# Tuning a minibinder against transcription factor E

The target was the HTH TFE/IIEalpha-type domain of Methanobrevibacter smithii transcription factor E: DDPLVKSLLTNVVEDESNLPIVQALIDGVETDEAIAEKTEIKLNIVRKILYKLYDMGLATYKRSKDPETQWFTYSWKFEEQEVI

The starting design was a 63-residue minibinder: NPSPEEIFTEAVDRLVFSTMLRMAEQLEKEAGGDASDDALDAVFSDENPQRLIPIAERIVAAQ

Predicted starting complex, target first:
Amino acid sequence: DDPLVKSLLTNVVEDESNLPIVQALIDGVETDEAIAEKTEIKLNIVRKILYKLYDMGLATYKRSKDPETQWFTYSWKFEEQEVI
Amino acid sequence: NPSPEEIFTEAVDRLVFSTMLRMAEQLEKEAGGDASDDALDAVFSDENPQRLIPIAERIVAAQ
Repeated sequence: DDPLVKSLLTNVVEDESNLPIVQALIDGVETDEAIAEKTEIKLNIVRKILYKLYDMGLATYKRSKDPETQWFTYSWKFEEQEVI
Repeated sequence: NPSPEEIFTEAVDRLVFSTMLRMAEQLEKEAGGDASDDALDAVFSDENPQRLIPIAERIVAAQ
């Protein structure tokens, strides 16, 4: 992995211990709850990091509305820069 | 190309996410660098997007 990219990601996620959140996104884990479960990182931290990644252009999402509850939920993806 | 609906939804969600991030930043500032876990749980709760989206929709629509 590129050291400069790793350093940038570490700054965005605030600490190396949160980098598994990014890896889970790259692996295709789409929900904050599933990411928290897989990484064993607290859900509030996962959410904060996802919103920061989105703000920086490193993650995207699709919003869905549960027709029964009318609640909005988000499905997340890592924003792929050109994959080589 | 994103549709006008997609552009509107993105603007709304960006406002919602940034609002929660700013709330968390303020709590950390008030706590001297580290907000409690309970305070962060409240900011990033499932309920906040549900409450904030309708408000953000009105704000974005007014622009």

The target site combined an aromatic patch (helix residues Tyr51 and Tyr54, strand residues Tyr61, Trp71, Phe72, Tyr74 and Trp76) with basic side chains, including Lys42, Arg47, Lys48 and Arg63. All structures and outcomes here were computed, with each predicted complex judged at its interface; nothing was measured. Every variant was made from the working design, meaning the best binder so far.

## Variant 1: Asp13 to Arg, Phe17 to Thr, Asp41 to Met

Applied to the starting design, these mutations were predicted to strongly disfavor binding. No reliable complex emerged, leaving only the old contacts to interpret. Binder Phe17 had rested against five target aromatics, Asp13 had paired with target Arg63, and Asp41 had hydrogen-bonded to target Asn44. Lost ring packing and reversed charge were both plausible causes.

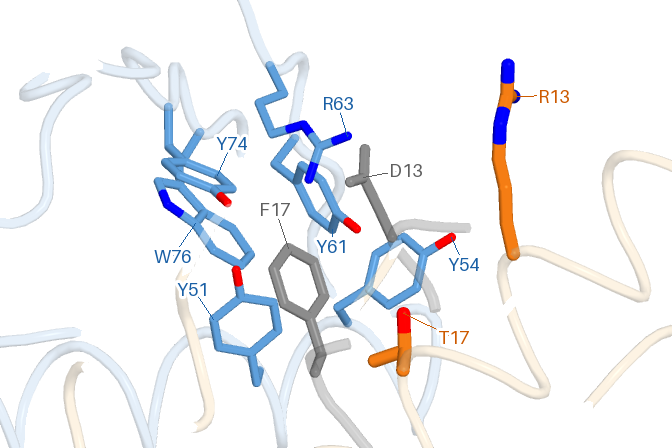
Phe17 to Thr and Asp13 to Arg, with old side chains gray, new ones orange, and target residues including Tyr51, Tyr61 and Arg63 blue. Only one of the repeated predictions is pictured each time, with dashes for its possible hydrogen bonds; only those that persist from model to model count as bonds in the text.

## Variant 2: Met20 to Val, Asp37 to Thr, Gln50 to Phe

Following these mutations, the target was expected to be bound far worse than by the working design. Binder Met20 had touched target Tyr51, Asp37 had paired with target Lys42, and Gln50 had hydrogen-bonded to the backbone of target Phe72. Threonine lacks the charge and phenylalanine the amide for those polar contacts, but the new pose was too uncertain to interpret.

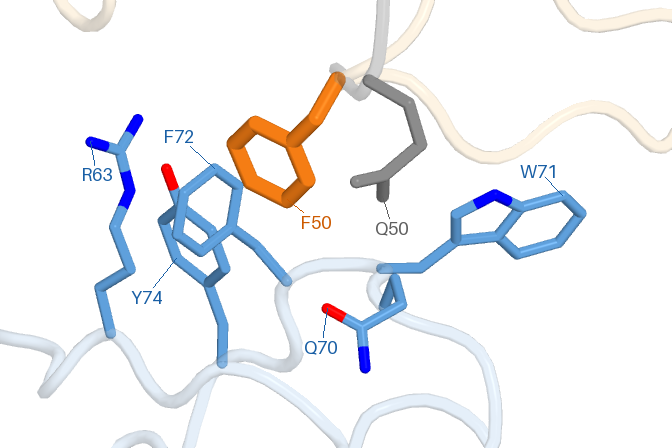
Gln50 to Phe, with target residues including Trp71 and Phe72.

## Variant 3: Ser36 to Asp, Asp46 to Asn, Gln50 to Asn

Carrying these mutations, the binder was essentially unchanged in predicted binding, so they were dropped. Binder Asn46 traded a salt bridge with target Arg47 for a hydrogen bond and removed a negative charge near target Glu33, possibly an even exchange. Binder Asn50 kept the backbone hydrogen bond, and loop position 36 made no lasting contact.

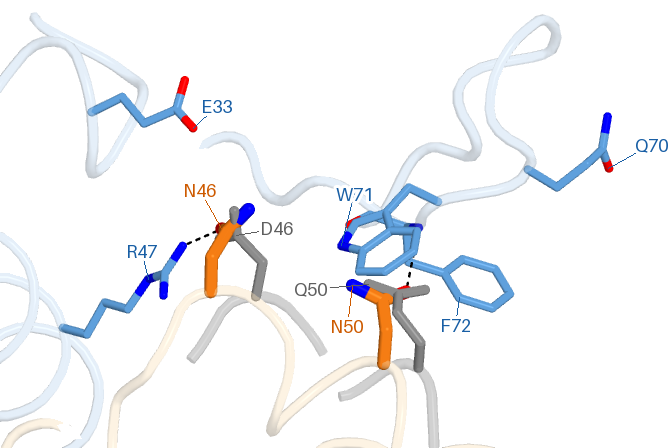
Asp46 to Asn and Gln50 to Asn, with target Glu33, Arg47, Trp71 and Phe72.

## Variant 4: Leu27 to Ile, Gln50 to Asn

With these two mutations, the modelled complex formed about as readily, and the working design stood. Binder position 27 stayed off the interface. Asn50, though one carbon shorter, still lay against target Trp71 and Phe72 and reached the latter's backbone, suggesting that either amide fitted.

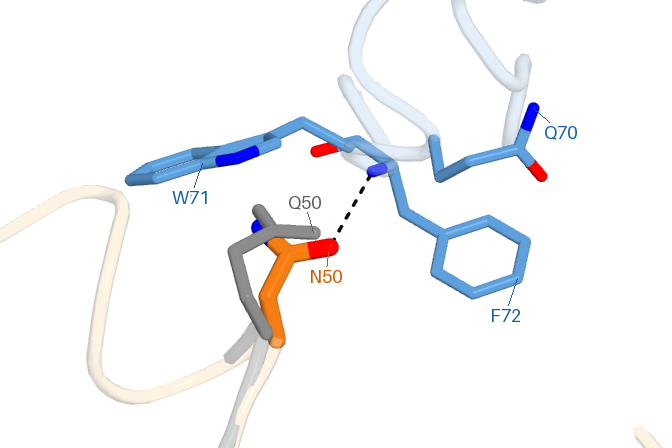
Gln50 to Asn, with target Gln70, Trp71 and Phe72.

## Variant 5: Phe44 to Tyr, Gln50 to Asn

When Phe44 to Tyr and Gln50 to Asn were applied, predicted binding went up slightly, and both were carried forward. Binder Tyr44, in helix 2, packed against target Asn44, Arg47, Lys48 and Tyr51 just as phenylalanine had. Asn50 also preserved its predecessor's contacts, while binder Glu10 and Asp13 each lost a hydrogen bond. The contacts did not explain the small gain.

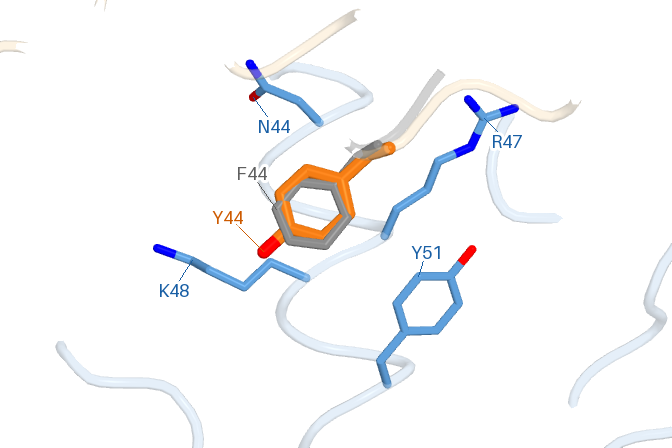
Phe44 to Tyr, with target Asn44, Arg47, Lys48 and Tyr51.

## Variant 6: Pro49 to Met

Applied to the working design, Pro49 to Met was predicted to favor binding, and it was kept. Proline had only grazed target Tyr74, whereas methionine packed against it. Binder Glu10 and Asp13 also regained their hydrogen bonds to target Tyr54 and Tyr74. The new packing may have helped, or removing proline's backbone constraint may have let helix 3 settle better.

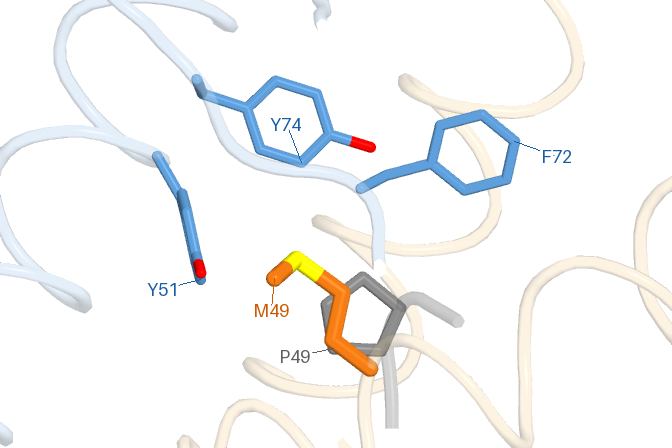
Pro49 to Met, with target Tyr51, Phe72 and Tyr74.

## Variant 7: Leu27 to Ala, Glu28 to Lys, Lys29 to Arg

Following these mutations, the target was expected to be bound about as well as before, and none was kept. These helix 1 positions had no persistent target contact in the working design. The new Lys28 came near the like-charged target Lys48, with no apparent net cost.

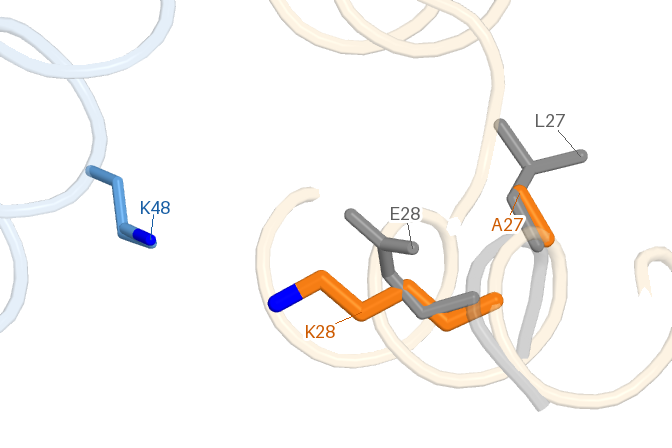
Glu28 to Lys and Leu27 to Ala, with target Lys48.

## Variant 8: Val12 to Ala, Glu47 to Arg, Met49 to Ala

Carrying these mutations, the binder was improved in predicted binding and became the working design. Binder Arg47 leaned on target Trp71 as glutamate had, while Ala12 gave up a marginal contact and Ala49 lost the packing against target Tyr74. Elsewhere, target Arg63 gained packing from binder Ile53 and a salt bridge from binder Glu57.

A cation beside a tryptophan ring is often favorable, but no mutation was isolated here. Since alanine was tolerated at 49, the earlier gain there may have owed more to losing proline than to adding methionine.

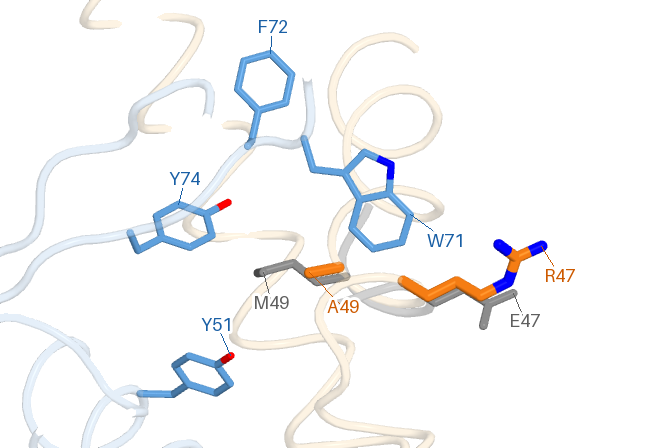
Glu47 to Arg and Met49 to Ala, with target Tyr51, Trp71, Phe72 and Tyr74.

## Variant 9: Asp13 to Trp, Asp46 to Glu

Upon Asp13 to Trp and Asp46 to Glu, the modelled complex formed far less readily. Binder Trp13 still packed against the target but lost the hydrogen bonds to target Tyr61 and Tyr74 and the salt bridge to target Arg63. Binder Glu46 left target Arg47 and Trp71 for Thr73 and Tyr74. New packing apparently could not replace the aspartates' polar contacts.

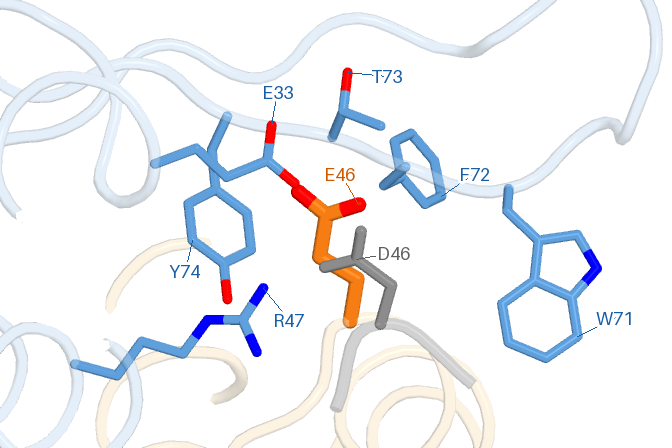
Asp46 to Glu, with target residues including Arg47, Trp71, Thr73 and Tyr74.

## Variant 10: Glu57 to Trp

When Glu57 to Trp was applied, predicted binding went down sharply. This helix 3 glutamate had paired with target Arg63, and tryptophan found no stable partner. Losing the charge probably mattered, although earlier designs had managed without that salt bridge, so it may not explain the whole drop.

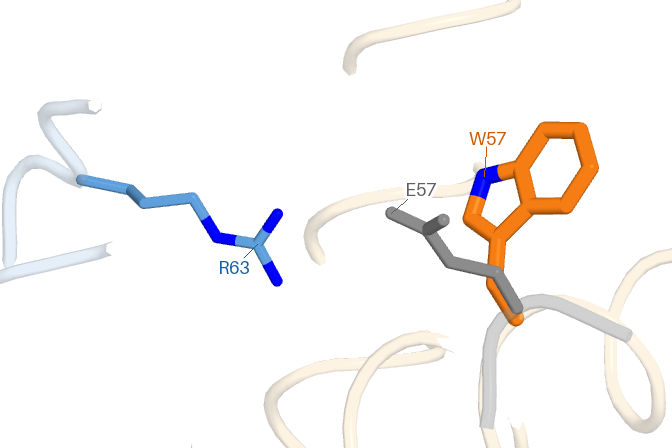
Glu57 to Trp, with target Arg63.

## Variant 11: Arg14 to Tyr, Phe17 to Thr, Arg47 to Val

Applied to the working design, these mutations were predicted to disfavor binding heavily. The binder could not be placed with confidence. Its Arg14 had hydrogen-bonded to target Tyr54, and its Arg47 had touched target Trp71. Phe17 to Thr had now featured in two large losses, which suggested that the aromatic patch needed the ring, though that mutation was never tested alone.

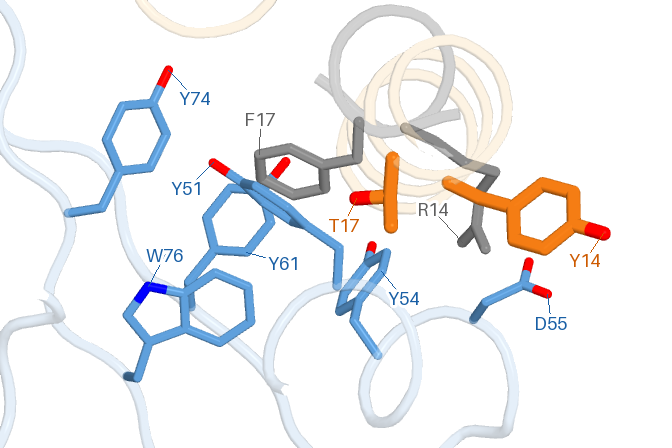
Phe17 to Thr and Arg14 to Tyr, with target residues including Tyr51, Tyr54, Tyr61 and Trp76.

## Variant 12: Arg14 to Ile, Leu21 to Gln, Leu40 to His

Following these mutations, the target was expected to be bound far worse, with no dependable pose. Binder Leu21 had lain against target Lys48, Tyr51 and Lys52, and binder Leu40 against target Asn44. Polar replacements may have weakened that packing, and isoleucine could not supply binder Arg14's side-chain hydrogen bond.

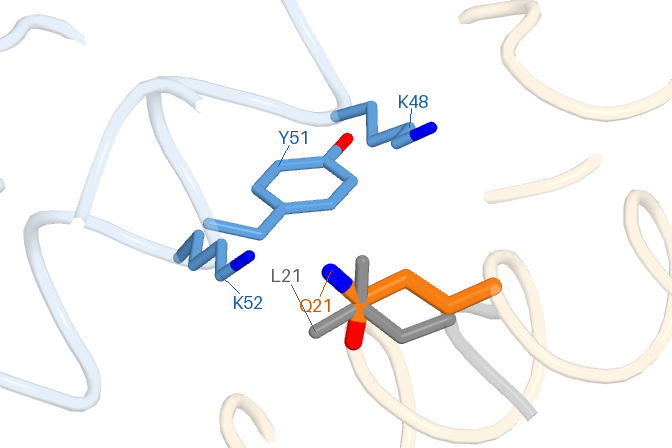
Leu21 to Gln, with target Lys48, Tyr51 and Lys52.

## Variant 13: Asp34 to Lys

Carrying Asp34 to Lys, the binder was about unchanged in predicted binding, and the working design stood. Neither residue at this loop position engaged the target steadily, which probably explained why reversing the charge mattered so little.

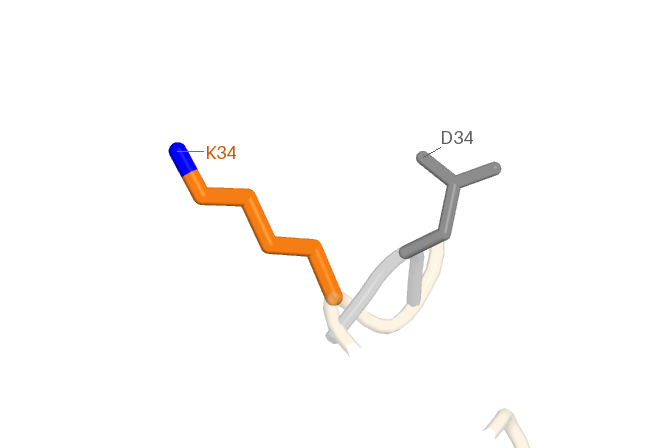
Asp34 to Lys, with no target residue near enough to draw.

## Variant 14: Leu40 to His, Ser45 to Trp, Asn50 to Val

With these mutations, the modelled complex formed far less readily, and its geometry was unreliable. Binder Leu40 had contacted target Asn44, and loop residue Ser45 had just brushed target Arg47. Tryptophan may have crowded that spot, while valine lacked the amide that linked binder Asn50 to the target backbone. The individual effects could not be separated.

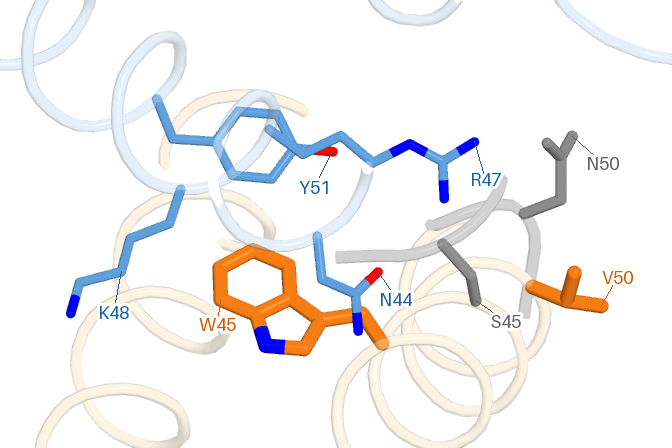
Ser45 to Trp and Asn50 to Val, with the old binder overlaid on the new pose beside target Asn44, Arg47, Lys48 and Tyr51.

## The final design and what the target wants

The best design was variant 8: NPSPEEIFTEAADRLVFSTMLRMAEQLEKEAGGDASDDALDAVYSDRNANRLIPIAERIVAAQ

It carried Val12 to Ala, Phe44 to Tyr, Glu47 to Arg, Pro49 to Ala and Gln50 to Asn. Its predicted binding was far better than that of the starting design, with moderate confidence in the interface.

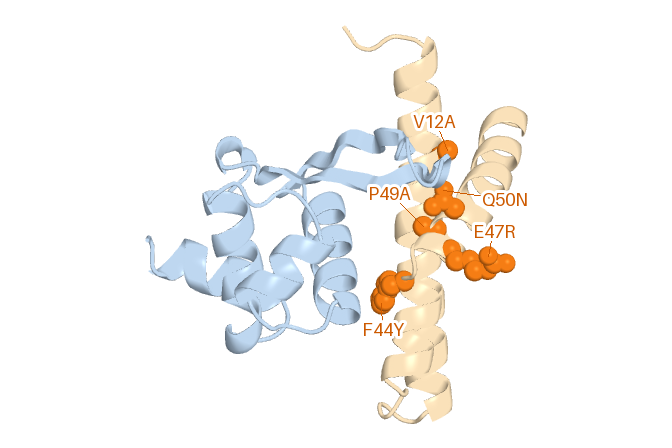
The final complex, with the target pale blue, the binder pale orange and side chains changed from the start as orange spheres.

The predictions favored a hydrophobic center, with binder Phe17 in the aromatic patch and Met20, Leu21 and an aromatic residue at 44 around target Tyr51. Around it, they favored acids facing the target's basic residues: binder Asp13 and Glu57 toward Arg63, Asp46 toward Arg47, and Asp37 toward Lys42. The best binder also placed Arg14 by target Tyr54, Leu40 by target Asn44, and an amide at 50 by the backbone of target Phe72.

They argued against proline at binder position 49 and tryptophan at 57, each tested by a single mutation. Less directly, combined mutations warned against shrinking Phe17, replacing Asp13, making the interface leucines polar or putting a hydrophobic residue at 50. Changes tried at binder positions 27 to 29, 34 and 36 made little predicted difference.